# Side-chain replacements in a minibinder against ZapA

The target was ZapA from Bdellovibrionales, a bacterial cell division protein. The sequence used may represent just one domain.

Target sequence: MKHDAKKDSVKSSGKPTFDFKIAGVSYKIKTSHDEQTLQNLVEYVNGKVTEAMKATKNSSFQNAAVLASLNIAEEMILLKRRAQAELDKLEQKALKLAQEIENTRANKTLQVSSQTNN

The site lay mostly along helices, with adjoining strands and a loop. The starting binder had 67 residues, arranged as two helices joined by a loop.

Starting binder: QSISEELLQQLREAAAVLDALIALLESGIEQEPDEESRRMLQAALDIVEIAREIPETMYEAVAEADQ

The predicted pose of the binder on its target:
């Protein structure tokens, strides 16, 4: 039986192609993401571009795309800061544990030295 | 779900957003006949590609620390 249409599409192009609109302009997107994820992402990007187009007030769609990309990059920087805060918490817990282990080892080393003083 | 699992999921979703946006901008550049407009879309793509490093780098760091 033939269920090779998707395999053939993947073999010939490597990624399936989807059609979407951003600010009234149609685009073709090659990606391995599923369609629902793409629709959510397109809505997100379209919102950013629409906001940027209002700020420029001109036929400068390309300027709006740059501004939207900068806004999205800023959101990624904020996400990075959140991730760093969680890493800091984990490192503080690890440092406390390491200090407790080191204190126990220091006490054992002193005991062993006393015992071997014969 | 733990806070680390929620964060890892958010980082995966961010990577998916940026991958899709990269594909969108690449498609827009391919379809854009005006050279100046293509240069501006390329600038947007460069910005997004730089940002794409954030979820990848942070995912590896958080996943490693979570072990």
């Amino acid at each position: 039986m033939k269920h090779d249409a998707k395999k053939d599409s993947v073999k010939s192009s490597g990624k399936p192609t989807f059609d979407f609109k951003i600010a009234g302009v149609s685009y073709k997107i090659k990606t391995s993401h599923d369609e629902q994820t793409l629709q959510n992402l397109v809505e997100y990007v379209n919102g950013k571009v629409t906001e940027a187009m209002k700020a420029t007030k001109n036929s400068s769609f390309q300027n709006a795309a740059v501004l939207a990309s900068l806004n999205i990059a800023e959101e990624m920087i904020l996400l990075k800061r959140r991730a760093q805060a969680e890493l800091d918490k984990l490192e503080q817990k690890a440092l406390k544990l390491a200090q407790e282990i080191e204190n126990t080892r220091a006490n054992k080393t002193l005991q062993v030295s006393s015992q071997t003083n014969n | 779900q733990s806070i680390s699992e929620e964060l890892l999921q958010q980082l995966r979703e961010a990577a998916a957003v940026l991958d899709a946006l990269i594909a969108l901008l690449e498609s827009g550049i391919e379809q854009e006949p005006d050279e100046e407009s293509r240069r501006m879309l390329q600038a947007a793509l460069d910005i997004v590609e730089i940002a794409r490093e954030i979820p990848e780098t942070m995912y590896e760091a958080v996943a490693e620390a979570d072990q």

All structures and binding changes here came from a computational model, and none was measured. Each mutant was built on, and compared with, the best binder up to that point, called the working design. Replacements always refer to the binder.

## Ala23 to Ile, Ser27 to Arg and Glu64 to Ala

Predicted binding went down with these three replacements. Ala23 and Ser27, in the first helix, had grazed the target around Lys28, while Glu64, in the second, had no steady partner. The mutant could not be placed reliably, so contacts offered no explanation.

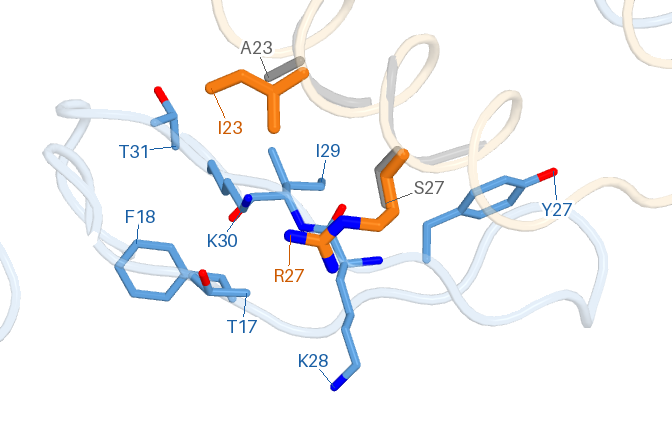
Ala23 to Ile and Ser27 to Arg, overlaid on the earlier pose near target Tyr27, Lys28 and Ile29, with old side chains gray, new ones orange and target residues blue. Throughout, dashed lines are the polar contacts of just the one model drawn; the text goes by what most predictions agree on, which may be fewer bonds.

## Ala44 to Tyr

Swapping in tyrosine gave a weaker predicted binder. Ala44, in the second helix, had rested against target Val66, and the mutant had no dependable pose. A spot that suited a methyl group probably lacked room for a ring.

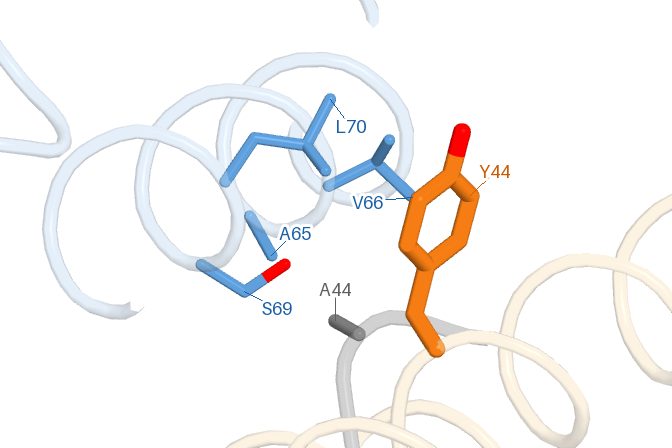
Ala44 to Tyr beside target Ala65, Val66, Ser69 and Leu70.

## Val17 to Ile and Ala61 to Arg

Modeling suggested that this mutant gained affinity. Ile17 met target Leu41 and Tyr44 as valine had, but with an extra carbon. Arg61 kept alanine's contact with target Leu87 and added a hydrogen bond to Gln84. Either could have helped, and both entered the working design.

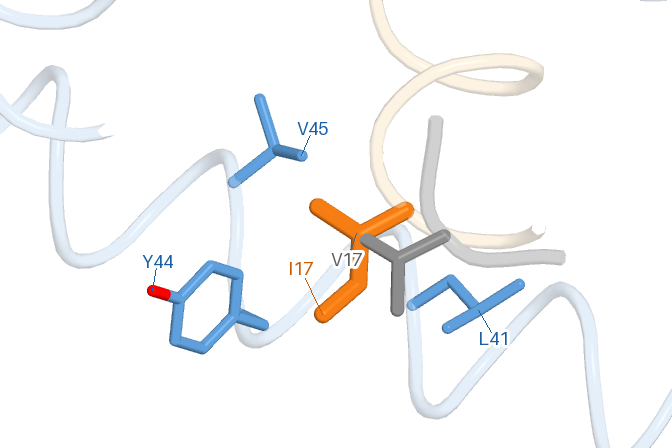
Val17 to Ile beside target Leu41, Tyr44 and Val45.

## Leu24 to Ile and Val62 to Leu

Predictions placed this pair above the working design. Ile24 stayed on the target's hydrophobic strand residues Ile22, Tyr27 and Ile29, giving up Val45. The longer Leu62 reached target Glu86 as well as Leu87. Elsewhere, binder Ser4 gained a hydrogen bond to Glu86, and binder Leu7 left target Ala83. Both replacements were kept, their separate effects unknown.

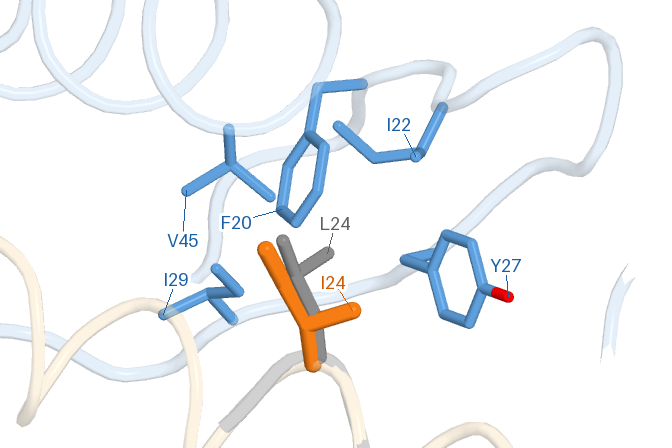
Leu24 to Ile among target Phe20, Ile22, Tyr27, Ile29 and Val45.

## Leu7 to Ile, Gln10 to Asp and Ser37 to Gln

This mutant's computed binding was on par with the working design's. Ile7 added target Ala83 to its neighbors. Asp10 touched target Leu79 and traded glutamine's hydrogen bond with Arg82 for a salt bridge, while Gln37 added a hydrogen bond to target Ser60. Exposed polar pairings often gain little because water competes for them. None was kept.

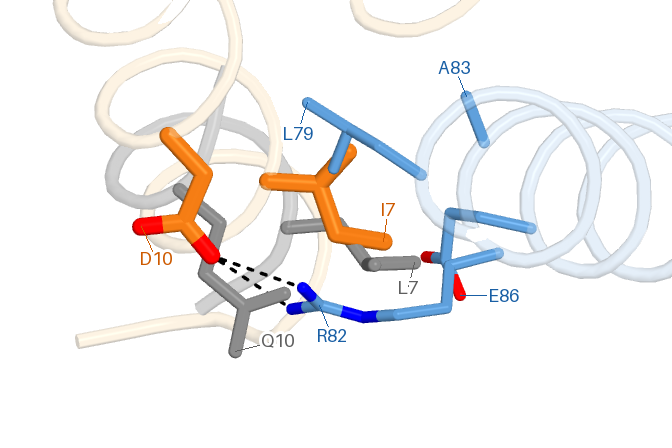
Leu7 to Ile and Gln10 to Asp near target Leu79, Arg82, Ala83 and Glu86.

## Ile24 to Met and Arg61 to Lys

Together, these replacements roughly preserved predicted binding and were not adopted. Met24 held target Ile22 and Tyr27 but lost Ile29. Lys61 still lay against target Leu87, without the hydrogen bond to Gln84, which suggested that bond was dispensable.

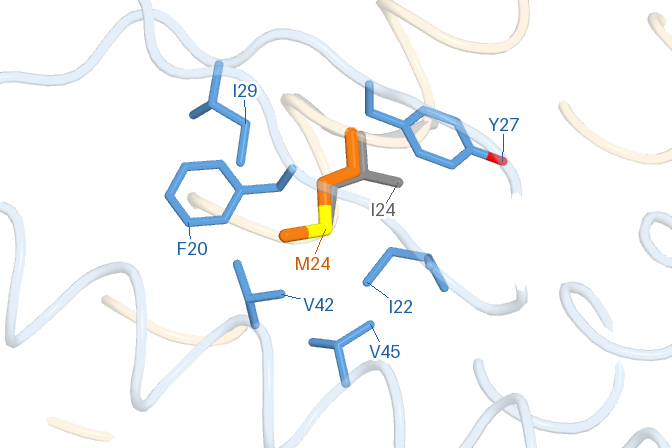
Ile24 to Met near target Phe20, Ile22, Tyr27 and Ile29.

## Ala44 to Tyr and Arg61 to His

Predicted binding fell sharply with this pair. Ala44 had touched target Val66, and Arg61 had engaged Gln84 and Leu87, but the mutant had no trustworthy pose. Tyr44 had already been unfavorable alone, making crowding a likely cause, although histidine may have contributed.

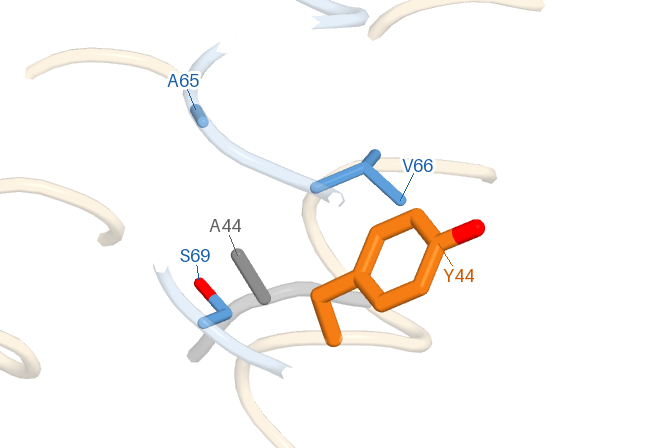
Ala44 to Tyr beside target Ala65, Val66 and Ser69.

## Leu21 to Ile and Gln31 to Glu

With these swapped in, the mutant was expected to bind much like the working design, which stayed unchanged. Ile21 sat more firmly on target Val45 and Ile72 than leucine had, but binder Ala16 lost target Leu41. Glu31 gave up a faint contact with target Ser26. These small shifts may have canceled out.

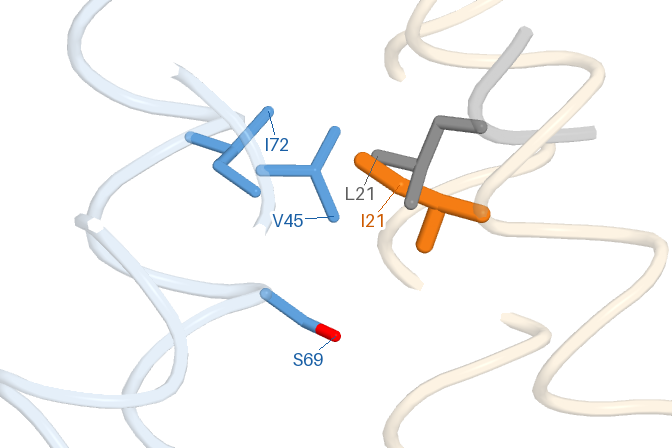
Leu21 to Ile beside target Val45, Ser69 and Ile72.

## Ser4 to Ala and Ala16 to Val

The model suggested that this mutant retained its affinity. Lacking a hydroxyl, Ala4 lost the hydrogen bond to target Glu86. Val16 added target Thr37 to His33 and Leu41, and binder Ala65 reached target Leu90. Extra packing perhaps offset the missing bond, and neither replacement was kept.

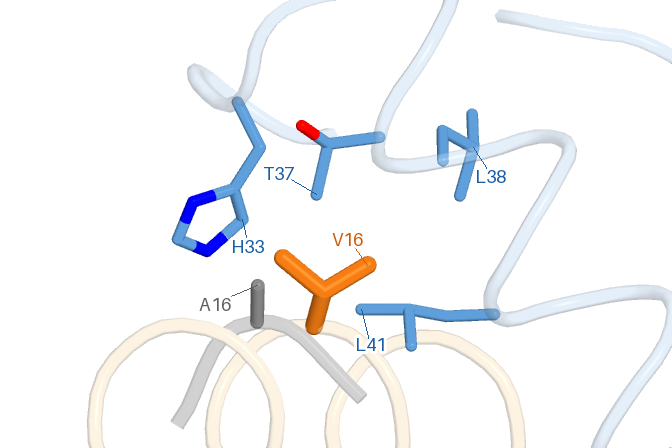
Ala16 to Val near target His33, Thr37, Leu38 and Leu41.

## Ile3 to Lys and Ser27 to Trp

This pair came out level with the working design in the predictions and was set aside. Lys3 lay against target Glu86 as isoleucine had, forming no salt bridge despite its charge. Trp27 leaned on target Tyr27, which serine had only brushed, with no evident net benefit.

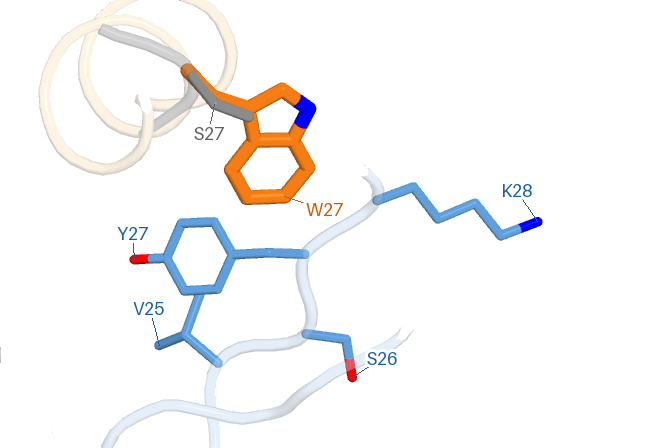
Ser27 to Trp beside target Ser26, Tyr27 and Lys28.

## Leu21 to Arg and Leu62 to Lys

Here computed binding was far weaker than the working design's. Leu21 had lightly touched target Val45, Ser69 and Ile72, and Leu62 had rested on Glu86 and Leu87. No reliable pose emerged. Putting charge among nonpolar residues plausibly carried a cost, especially at position 21, but neither replacement was tested alone.

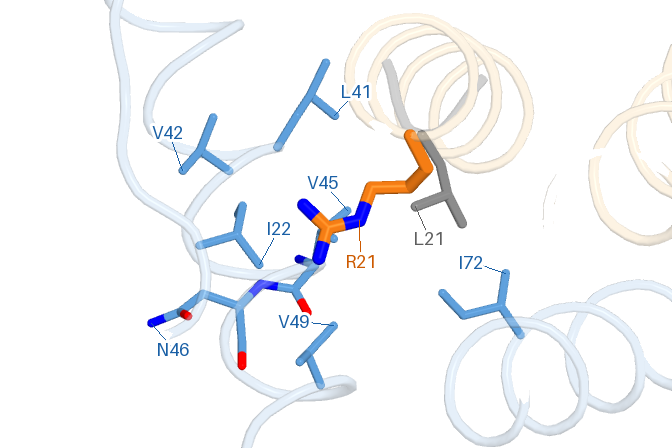
Leu21 to Arg, overlaid on the earlier pose near target Val42, Val45, Val49 and Ile72.

## Leu18 to Trp

This single replacement greatly loosened predicted binding. Leu18, in the first helix, had nestled against target Met76, whereas the mutant could not be positioned with confidence. Tryptophan is also hydrophobic, so its large, rigid rings were the likelier problem.

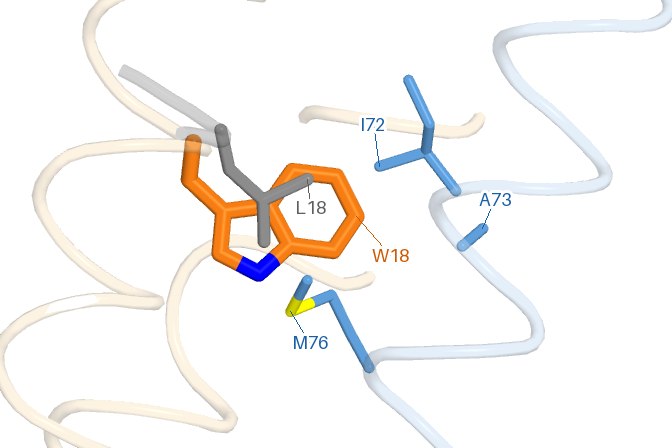
Leu18 to Trp beside target Ile72, Ala73 and Met76.

## Gly28 to Asp

Predicted binding went up with aspartate, which joined the working design. Gly28, late in the first helix, had hardly reached target Tyr27. Asp28 both pressed against it and formed a hydrogen bond, although binder Ile24 lost target Ile22. The new bond probably helped, and replacing flexible glycine may also have steadied the helix.

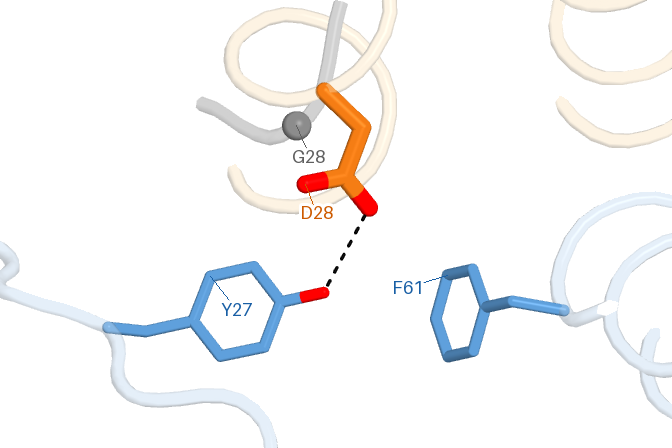
Gly28 to Asp beside target Tyr27 and Phe61.

## Ala16 to Thr and Pro55 to Asn

Swapping in these two gave a much weaker predicted binder. Ala16 had only skimmed target Thr37, and Pro55, in the second helix, had no stable target contact. With no credible pose for the mutant, contacts could not explain the drop. Removing proline may have altered the helix's shape.

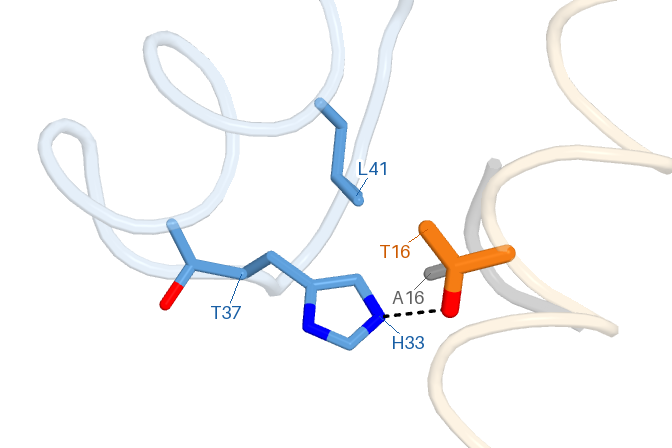
Ala16 to Thr near target His33, Thr37 and Leu41.

## Ser27 to Arg and Ile47 to Thr

Modeling suggested that this mutant lost a great deal of affinity. Unlike serine, Arg27 engaged the target, lying on Tyr27 and hydrogen bonding to the backbone of Ser26. Ile47 had covered target Ser69 and Leu70, but the smaller, polar Thr47 merely grazed Ala73. Binder Ala44, Ala51 and Arg61 also lost contacts, suggesting that threonine had unseated the second helix.

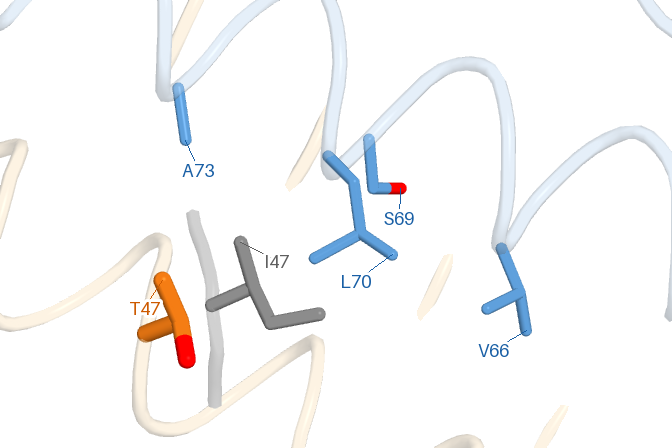
Ile47 to Thr near target Val66, Ser69, Leu70 and Ala73.

## Ala16 to Thr, Ala20 to Ile and Ser27 to Arg

Predictions put this mutant above the working design, and all three replacements were carried forward. Ala20 had touched only target Leu41, whereas Ile20 also reached Phe20, Val42 and Val45, apparently filling a hydrophobic hollow. Thr16 hydrogen bonded to target His33 and met Leu41, and Arg27 rested on target Tyr27. The first helix gained further contacts while the second shed some.

No single replacement could take the credit. Still, Thr16 and Arg27 were compatible with a gain, shifting suspicion for the two preceding losses toward Asn55 and Thr47.

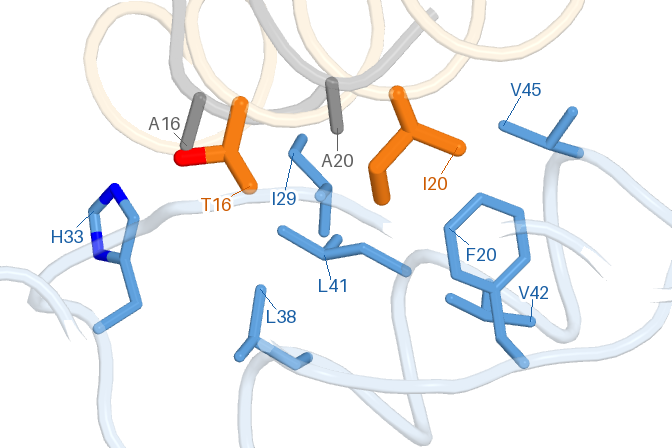
Ala20 to Ile and Ala16 to Thr near target Phe20, His33, Leu41, Val42 and Val45.

## Leu7 to Phe, Leu21 to Phe and Leu25 to Asn

This mutant's computed binding fell far short of the working design's. Phe7 added target Leu79 and Ala83 to Arg82 and Glu86. Phe21 kept target Ile72 and exchanged Ser69 for Val45 and Lys48, while Asn25 stayed as marginal as leucine. Despite some gains elsewhere, binder Ser4, Gln10 and Met58 lost their links to target Glu86, Leu79 and Gln84, respectively. The rings may have displaced their neighbors.

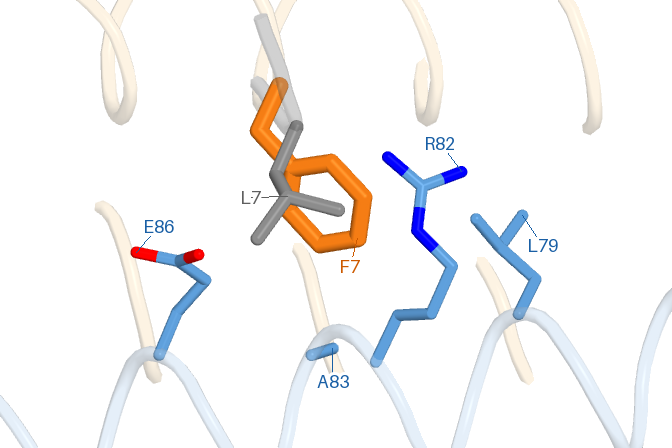
Leu7 to Phe beside target Leu79, Arg82, Ala83 and Glu86.

## Leu7 to Phe and Ser37 to Met

These replacements loosened predicted binding severely. Phe7 kept leucine's partners, target Arg82 and Glu86, and Met37 gained target Gln62. Binder Ser4, Gln10 and Met58 lost the same links as in the previous mutant, pointing toward the shared Phe7, though it was never tested alone.

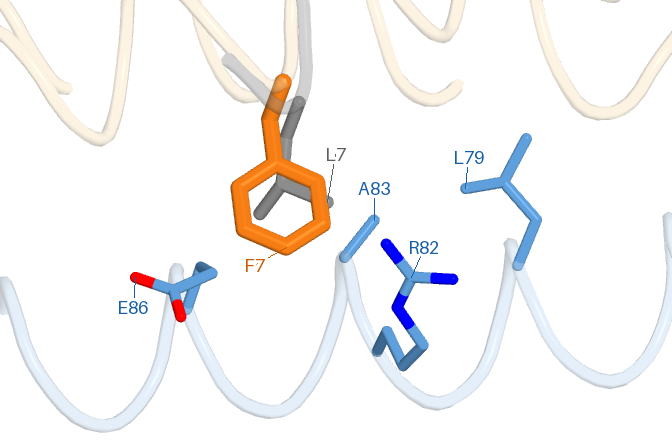
Leu7 to Phe near target Leu79, Arg82, Ala83 and Glu86.

## Ala23 to Ile

Predicted binding stayed put, and isoleucine was not kept. Ile23 settled onto target Tyr27 and Ile29, where alanine had made only glancing contact, but binder Leu21 lost target Ser69. With Ile23 and Arg27 tolerated together here, the first mutant's decline may have involved Glu64 to Ala, although the backgrounds differed.

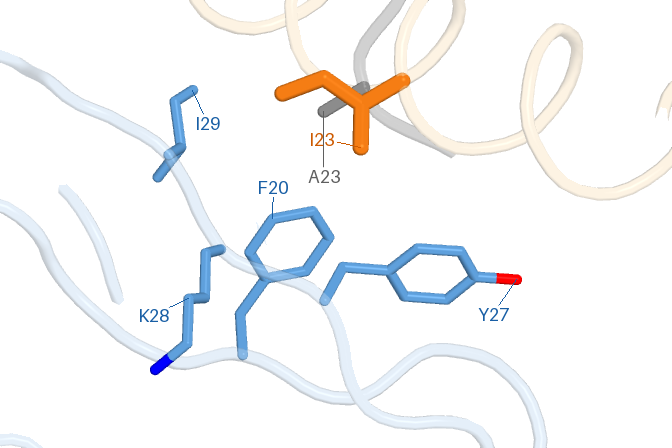
Ala23 to Ile near target Phe20, Tyr27, Lys28 and Ile29.

## The final design

The best design overall carried Thr16, Ile17, Ile20, Ile24, Arg27, Asp28, Arg61 and Leu62. It was predicted to bind far better than the starting binder, with a confidently modeled interface.

Final binder: QSISEELLQQLREAATILDILIAILERDIEQEPDEESRRMLQAALDIVEIAREIPETMYERLAEADQ

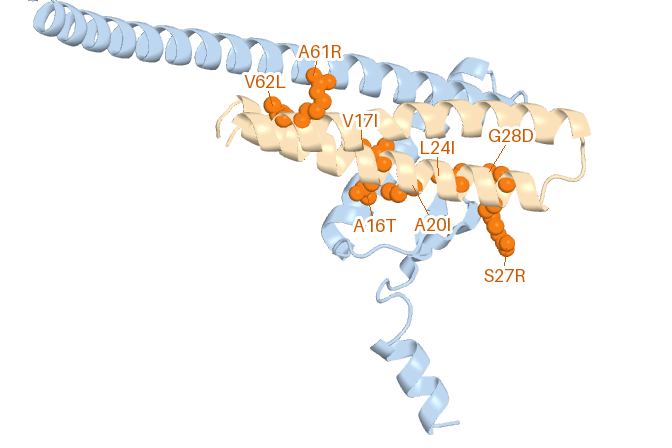
The final complex, with the target pale blue, the binder pale orange and side chains that differ from the start as orange spheres.

## What this target wanted from a binder

The predictions favored medium-sized aliphatic side chains along the first helix: Ile17 and Ile20 around target Leu41, Leu18 on Met76, leucine or isoleucine at 21 against Ile72, and Ile24 on the strands. On the second helix, they favored a small Ala44 against target Val66, a hydrophobic Ile47 on Leu70, and Leu62 on Leu87. Ile54 and Met58 also lined the interface but were never varied.

Polar groups suited the edges. Asp28 at target Tyr27 was the only improvement traced to one replacement, while Thr16 at target His33, Arg27 at Tyr27 and Arg61 at Gln84 arrived in favorable combinations.

The predictions argued most directly against large aromatic residues at binder positions 18 and 44. Combined replacements also cautioned against phenylalanine at 7 or 21, charge at 21 or 62, threonine at 47 and removal of Pro55. Extra contacts alone did not ensure a predicted gain, particularly when neighboring residues lost theirs.